The target was leucyl/phenylalanyl-tRNA--protein transferase (aat) from Deinococcus radiodurans. Its site combined strands, loops and helices, with a largely hydrophobic patch among polar and charged residues.

Target sequence: MLAHMPAARTFLQHPDPLTREIAEGYAGGSFLMDNGDGLRWYGVPGRALVPLTEDAGLHVARRMRRELKHFRPSVDLAFDEVIAGCRGHLPGSPERDGEWISDELVEIYQHLHTTGLAHSFEVWQGDELAGGVLGLALGGAFIAESKFHRLTNGSKAALIHLAEHLDRQGFALLDAQIQNPHLATLGVYEVTDKEYRRLLRRALALDVEL

Starting antibody Fv: VH: QVQLQESGPGLVKPSQTLSLTCSFSGFSLSTDGVGVGWIRQPSGKGLEWLAYIWYEDQKSYNPSLKSRLTISKDTSKNQVSLKITSVTAADTAVYFCARDLEQDFRIWPEFDYWGQGTLVTVSS VL: DIQMTQSTSSLSASVGDRVTITCRASQGISNFLSWYQQKPGKAVKLLIYKASKLQSGVPSRFSGSGSGTDYTLTISSLQQEDFATYFCQQYYKMPDTFGQGTKLEIK

The predicted pose of the binder on its target:
């Protein structure tokens, strides 16, 4: 069972051309979106990064720390449901705009899941999927593509549990791409594109598994 | 129906504290990434963002005004309040509150519903 | 701070005209741009977000385009109710900043 710990080179040299192409784009610091005119590669001059630990700057309020105990994390148990939640197609979820995840991009994520590049991180309350994060694991970098919630705090709990899980697994980088004020309250910070590419290169050299 | 409405004092004297309330309906601050922001429009000038607040008291302030601003909420009343200390004539503006949706890493609508605004004049 | 510039403060047009309103950012904003419509005495209305995505309930005659630093709002066939002031806003970097507005007046 060697598929659990691919180094970034495994994907950059993958026999599947699509997996190789996507891995190359992300390894170069770009990310995919479909803004209604087809899939395109995007970059930002300031890249948003999530600290993996409170010591590194992740802000977890005392009340939120207590609430986290009610959320059970998992990996890859509900991949299609996490995509549906991120698209705004999961019943019982709040309204959201998920249209940048086009049908074509869903097919790409599903394909990348079969080759081990794309993953879902879930949080549960009982049998309820409370929230999740859709992302790519490339060496020691996790690129968080989208997140959603169905239950109160589900999205925040998913992101915090993910950060702590990544730390335990030896990841170096949790990438949220684009800063916003809500993410900033969690300690999410920006680095320049130059610094991001430096950090990314180091993370890609790590041989860790999600 | 999502609706927001601002209320304020109309007239405030220089150096006093301006207090504003946003009352809303059709949503609550009980959902991740849903919040309320304050924006103002001084006479003859453009719009200026002031602050955000989200349901667990996460707050963000315009850095140029941060020392004078306090945003707070009363979730049971569906209200958000903004205070601006030490006001001057430069704080004369129409003040708006608006709903903010920041629920993802890539795409979200911002300020999708606004109130009608309330005029505040700072004058002796 | 990212400065948003609407170079035209007012435009005159007739019902049925095609109208374009432009907005320029002082740096790239990666399509994190909204367009708003403001009428006196009424709530501000979101028209377009993420440069080109039409808000629910907004007529299809409104469209947004652009990239990088240069963005455009287009009204394909102007209606009587479209006479208003239009603002752009970037939400790429804190603080959020707005253009000064373009007033669309009847000719």
């Amino acid at each position: 069972m060697l598929a659990h710990m691919p180094a970034a080179r495994t994907f950059l040299q993958h026999p599947d051309p699509l997996t190789r192409e996507i891995a190359e784009g992300y390894a170069g610091g770009s990310f995919l979106m479909d803004n209604g005119d087809g899939l395109r590669w995007y970059g930002v001059p300031g890249r948003a990064l999530v600290p993996l630990t409170e010591d590194a700057g992740l802000h977890v309020a005392r009340r939120m720390r207590r609430e986290l105990k009610h959320f059970r994390p998992s990996v890859d148990l509900a991949f299609d449901e996490v995509i549906a939640g991120c698209r705004g197609h999961l019943p019982g979820s709040p309204e959201r705009d998920g249209e940048w995840i086009s049908d074509e991009l869903v097919e790409i994520y599903q394909h990348l899941h079969t080759t081990g590049l794309a993953h879902s991180f879930e949080v549960w309350q009982g049998d309820e999927l409370a929230g999740g994060v859709l992302g790519l694991a490339l060496g020691g970098a996790f690129i968080a593509e989208s997140k959603f919630h169905r239950l109160t705090n589900g999205s925040k709990a998913a992101l915090i549990h993910l950060a702590e899980h990544l730390d335990r697994q030896g990841f170096a980088l949790l990438d949220a791409q684009i800063q916003n004020p809500h993410l900033a309250t969690l300690g999410v910070y920006e680095v320049t594109d130059k610094e991001y590419r430096r950090l990314l290169r180091r993370a890609l050299a790590l041989d860790v598994e999600l | 129906q999502v609706q927001l409405q601002e209320s304020g004092p109309g007239l405030v004297k220089p150096s006093q504290t301006l207090s504003l309330t946003c009352s809303f309906s059709g949503f609550s601050l009980s959902t991740d990434g849903v919040g309320v922001g304050w924006i103002r429009q001084p006479s003859g000038k453009g719009l200026e963002w002031l602050a955000y607040i989200w349901y667990e008291d996460q707050k963000s302030y315009n850095p140029s005004l941060k020392s004078r601003l306090t945003i707070s909420k009363d979730t049971s009343k569906n209200q958000v309040s903004l205070k601006i200390t030490s006001v001057t004539a430069a704080d004369t503006a129409v003040y708006f509150c608006a709903r903010d949706l920041e629920q993802d890493f890539r795409i979200w609508p911002e300020f999708d519903y606004w109130g009608q605004g309330t005029l505040v004049t700072v004058s002796s | 701070d990212i400065q948003m510039t609407q170079s035209t403060s007012s435009l005159s047009a007739s019902v049925g005209d095609r109208v374009t309103i432009t907005c320029r950012a002082s740096q790239g904003i990666s399509n994190f741009l909204s367009w708003y419509q403001q009428k006196p005495g009424k709530a501000v209305k979101l028209l377009i977000y993420k440069a080109s995505k039409l808000q629910s309930g907004v007529p299809s005659r409104f469209s947004g385009s652009g990239s990088g630093t240069d963005y455009t709002l287009t009204i394909s066939s102007l209606q009587q109710e479209d006479f208003a002031t239009y603002f752009c806003q970037q939400y790429y970097k804190m603080p959020d900043t707005f253009g000064q507005g373009t007033k669309l007046e009847i000719k």

All structures and outcomes were computed, and none was measured experimentally. Numbering is sequential along each chain. Antibody residues are labelled heavy or light, and all others belong to the target. Each mutant was built on and compared with the incumbent, the best design so far.

## Mutant 1

Heavy Asp32→Met, Glu102→Thr and Trp108→Asn were combined. The CDR-H1 aspartate had hydrogen-bonded to the backbone of Asn153, Gly154 and Ser155, and both CDR-H3 residues had touched Asn180. The mutant ranked far worse. No reliable pose emerged, so contacts could not explain the loss.

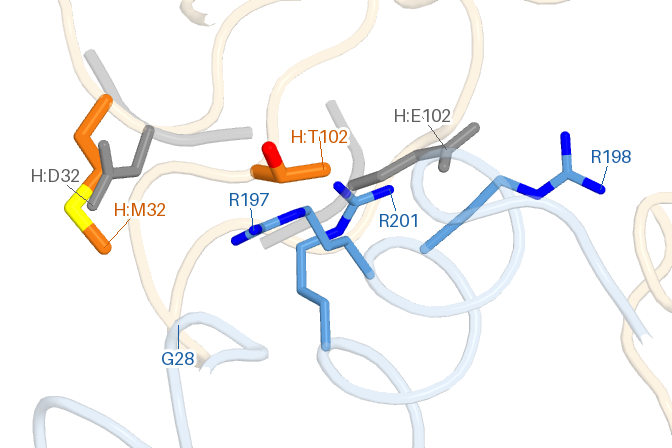
Heavy Asp32→Met and Glu102→Thr, with old side chains in gray, new ones in orange, and target Arg197, Arg198 and Arg201 in blue. The close-ups each come from a single predicted structure, whose polar contacts are dashed; the description keeps to bonds found in a majority of the models.

## Mutant 2

In CDR-H2, heavy Glu56→Tyr replaced a salt-bridge partner of Lys156, and heavy Lys59→Tyr changed a residue without steady contacts. The pair was predicted to impair binding. Heavy Tyr56 lay against Arg63, while heavy Tyr59 only grazed Thr185, probably too little to offset the lost salt bridge.

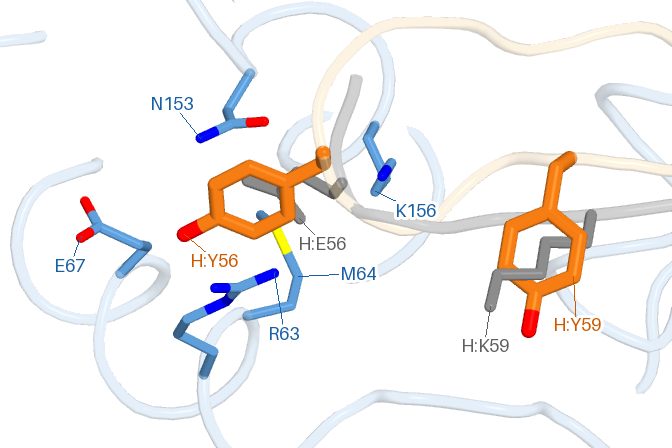
Heavy Glu56→Tyr and Lys59→Tyr, with target Arg63, Asn153 and Lys156.

## Mutant 3

Heavy Asp32→Met, at the residue bonding the Asn153–Ser155 backbone, accompanied heavy Asp104→Trp and Phe105→Ile in CDR-H3. Heavy Asp104 had paired with Arg96, and the phenylalanine had contacted Leu159, Ala176 and Leu183. The modelled interface deteriorated sharply. The antibody could not be placed with confidence, and no single mutation could be blamed.

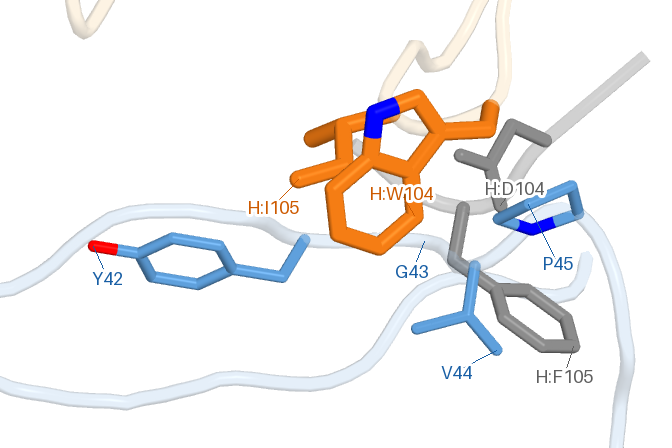
Heavy Phe105→Ile and Asp104→Trp, with target Tyr42, Val44 and Pro45.

## Mutant 4

Heavy Asp32→Glu, Gln58→Glu and Gln103→Glu altered residues that had, respectively, bonded the Asn153–Ser155 backbone, touched Thr185 and brushed the Arg96 loop. This mutant ranked far better and became the incumbent. Heavy Glu32 extended the backbone bonding to Lys156, heavy Glu58 hydrogen-bonded to His59, and heavy Glu103 met Arg96 through packing and a backbone hydrogen bond. The longer acid at heavy position 32 may have better capped the helix starting at Gly154, although no mutation was tested alone.

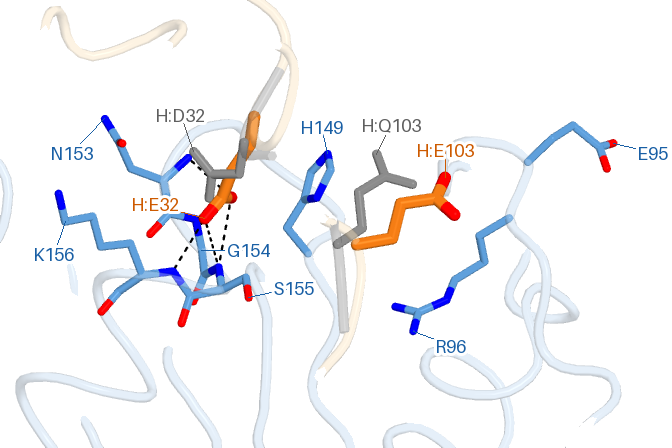
Heavy Asp32→Glu and Gln103→Glu, with target Arg96, His149 and Asn153 through Lys156.

## Mutant 5

Heavy Arg106→Tyr replaced a CDR-H3 residue that had formed a salt bridge with Glu145, bonded Gln177 and the Leu32 backbone, and touched Phe31, Met33 and Trp100. The mutation was predicted to be tolerated, with no clear gain, and the incumbent stayed. Tyrosine retained Met33 and Trp100 and hydrogen-bonded to Asn35, suggesting that the charge was replaceable.

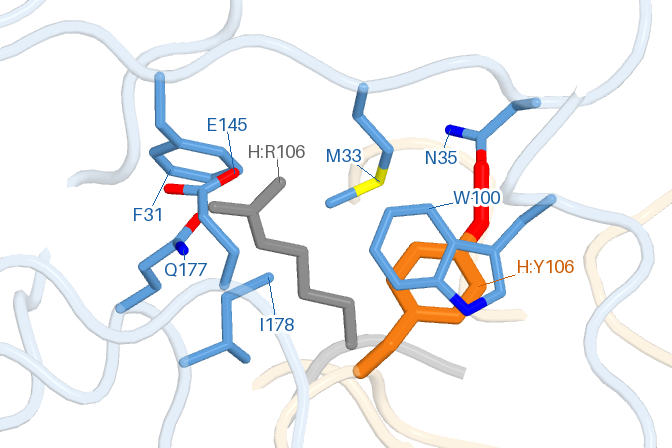
Heavy Arg106→Tyr, with target Met33, Asn35, Trp100 and Glu145.

## Mutant 6

Heavy Phe105→Leu shrank a side chain that had spanned the Ala144–Lys147 strand, Leu159, Ala176 and Leu183. It was predicted to be damaging. Leucine kept the strand but lost the other residues, apparently lacking the reach to fill this hydrophobic patch.

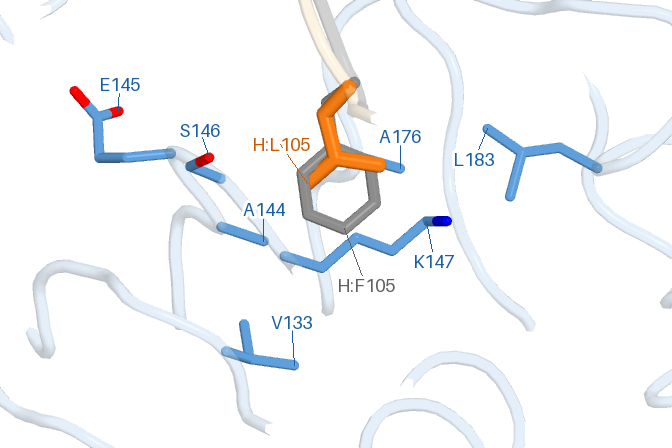
Heavy Phe105→Leu, with target Ala144, Lys147, Ala176 and Leu183.

## Mutant 7

Light Met94→Trp enlarged a CDR-L3 residue that had rested on Pro181. The modelled interface improved, and the mutation was carried forward. Tryptophan additionally reached Gln179, Asn180 and Ala184, probably because its broad ring covered more of this loop-to-helix junction.

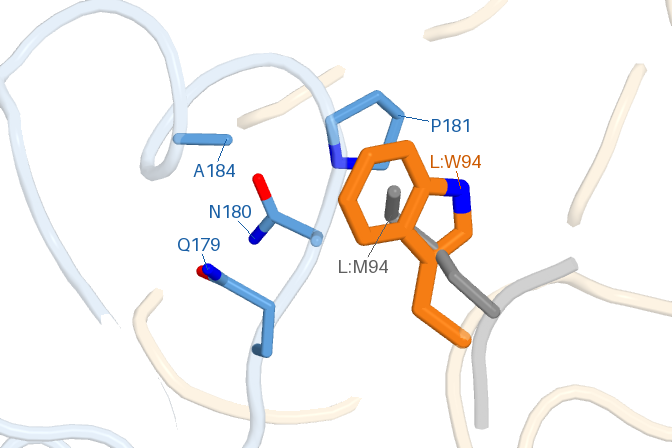
Light Met94→Trp, with target Gln179, Asn180, Pro181 and Ala184.

## Mutant 8

Heavy Trp54→His changed a CDR-H2 ring that had lain against Pro181 and His182. The result ranked far worse. Histidine kept only His182, and heavy Glu32 lost its bonds to the Gly154 and Ser155 backbone. The smaller, more polar ring may have loosened the fit beyond its own position.

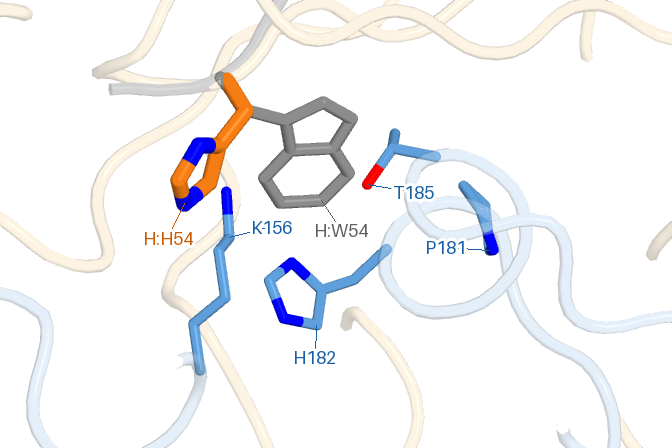
Heavy Trp54→His, with target Lys156, Pro181 and His182.

## Mutant 9

Heavy Asp104→Asn neutralized a residue that had formed a salt bridge with Arg96 and hydrogen bonds with Trp100, Ser146 and the Lys147 backbone. It was predicted to be harmful. Only the Trp100 bond survived. Because the two side chains are similar in size, the carboxylate itself seemed to matter.

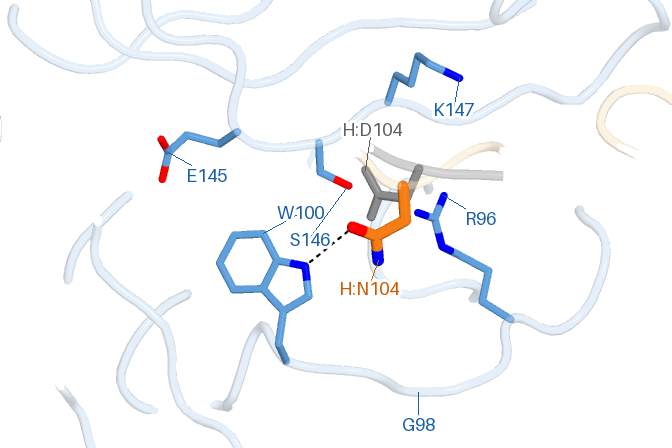
Heavy Asp104→Asn, with target Arg96, Trp100, Ser146 and Lys147.

## Mutant 10

Heavy Trp54→His, at the contact with Pro181 and His182, was paired with light Tyr49→Arg, at a framework residue that had skimmed Asp97. The modelled interface deteriorated greatly. Arginine bonded the Asp97 backbone, but histidine scarcely reached His182 and Thr185. Given its effect alone, the histidine was the likely cause.

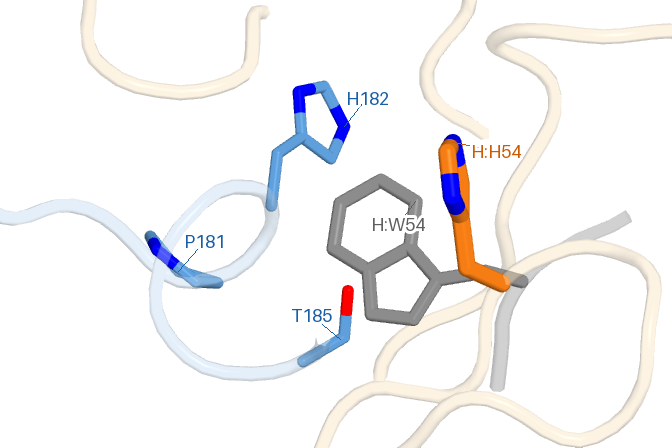
Heavy Trp54→His, with target Pro181, His182 and Thr185.

## Mutant 11

Heavy Trp54→Tyr exchanged the same ring over Pro181 and His182, while light Asp96→Tyr changed a CDR-L3 residue with no consistent contact. The pair ranked slightly better and entered the incumbent. Heavy Tyr54 preserved both contacts and bonded the His182 backbone, and light Tyr96 bonded the Gln179 backbone. Either new hydrogen bond could have supplied the small gain.

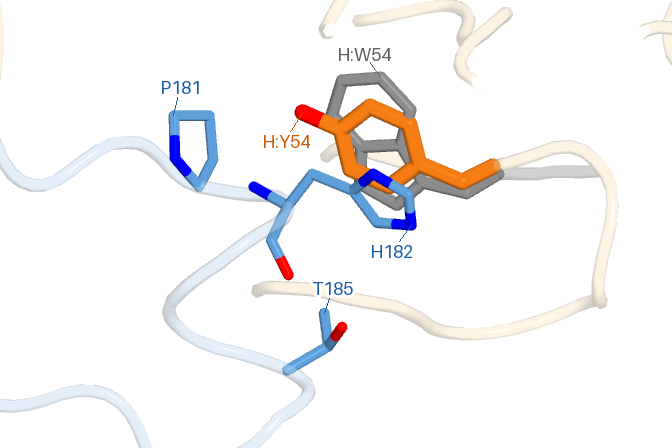
Heavy Trp54→Tyr, with target Pro181, His182 and Thr185.

## Mutant 12

Heavy Asp104→Met removed the acid paired with Arg96, and light Lys50→His replaced a CDR-L2 contact with Asn35. Together they were predicted to impair binding severely. The pose shifted, with methionine against Glu145 and Ser146 and histidine making no lasting contact. Losing the carboxylate probably contributed, as with asparagine.

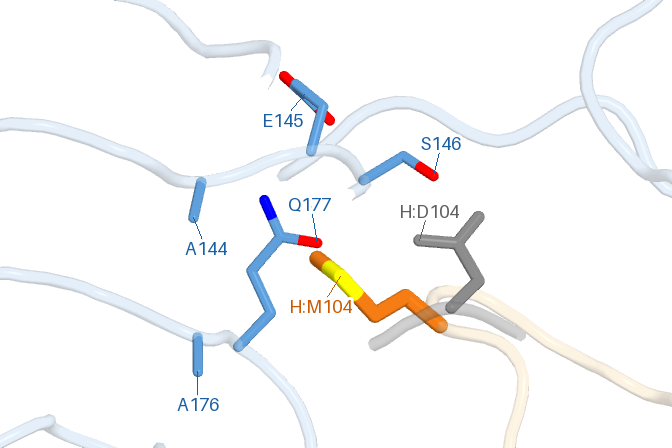
Heavy Asp104→Met, with target Ala144, Glu145 and Ser146.

## Mutant 13

Heavy Glu103→Trp changed a contact with Arg96, and light Lys93→Met replaced a CDR-L3 residue that had touched Pro45 and paired with Glu190. The combination was predicted to be harmless but no better, and was not kept. Tryptophan lay on Pro94 and bonded Lys147 and Ser155 through its own backbone, while methionine retained Pro45. The new contacts may have balanced those lost.

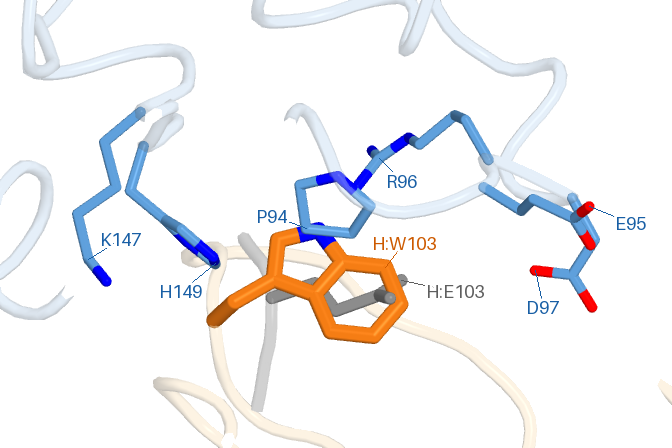
Heavy Glu103→Trp, with target Pro94, Arg96 and Lys147.

## Mutant 14

Heavy Glu58→Thr, Glu102→His and Arg106→Met replaced, respectively, a hydrogen-bond partner of His59 and salt-bridge partners of Lys147 and Glu145. The set was predicted to be highly damaging. Those interactions disappeared, although threonine touched Thr185, histidine met Asn180 and Pro181, and methionine kept Met33 and Trp100. The combined polar losses were a plausible cause, but their shares were unresolved.

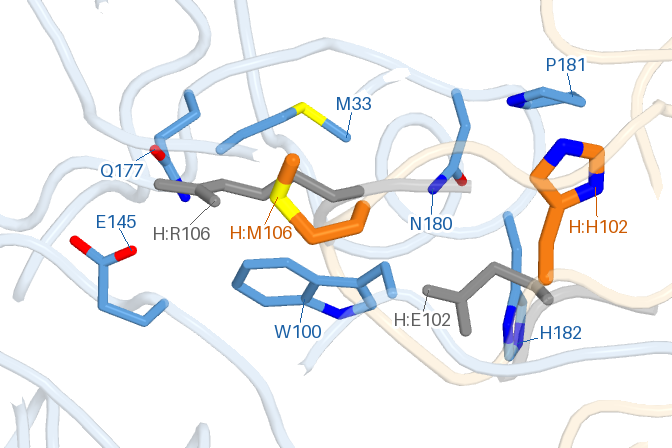
Heavy Arg106→Met and Glu102→His, with target Met33, Trp100, Glu145 and His182.

## The final design

Mutant 11 was the overall best and ranked far better than the start, with a confidently predicted interface. It carried heavy Asp32→Glu, Trp54→Tyr, Gln58→Glu and Gln103→Glu, plus light Met94→Trp and Asp96→Tyr.

Final sequence: VH: QVQLQESGPGLVKPSQTLSLTCSFSGFSLSTEGVGVGWIRQPSGKGLEWLAYIYYEDEKSYNPSLKSRLTISKDTSKNQVSLKITSVTAADTAVYFCARDLEEDFRIWPEFDYWGQGTLVTVSS VL: DIQMTQSTSSLSASVGDRVTITCRASQGISNFLSWYQQKPGKAVKLLIYKASKLQSGVPSRFSGSGSGTDYTLTISSLQQEDFATYFCQQYYKWPYTFGQGTKLEIK

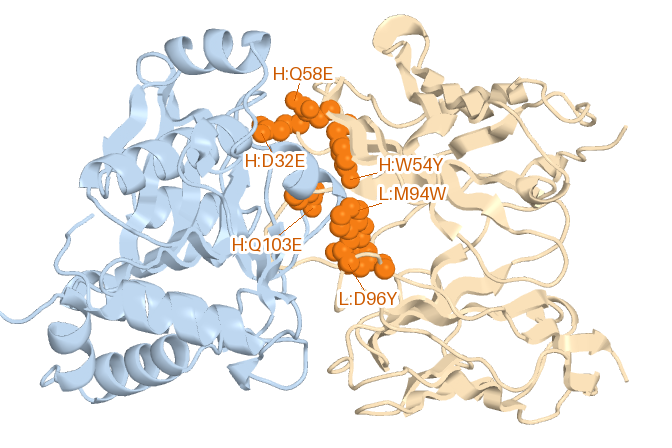
The final complex, with the target in pale blue, the antibody in pale orange and side chains differing from the start as orange spheres.

The predictions favored acids facing the target's basic residues and backbone amides. The clearest case was heavy Asp104 at Arg96. Support for heavy Glu32 at the Asn153–Lys156 backbone, heavy Glu56 at Lys156, heavy Glu58 at His59 and heavy Glu102 at Lys147 came only from combined mutations.

They also favored large aromatics: heavy Phe105 in the hydrophobic patch, and light Trp94 with tyrosine or tryptophan at heavy position 54 around Pro181. Heavy positions 103 and 106 and light position 93 allowed some variation. The changes to avoid, by these predictions, were neutralizing heavy Asp104, shrinking heavy Phe105, placing histidine at heavy position 54, and removing several polar contacts at once.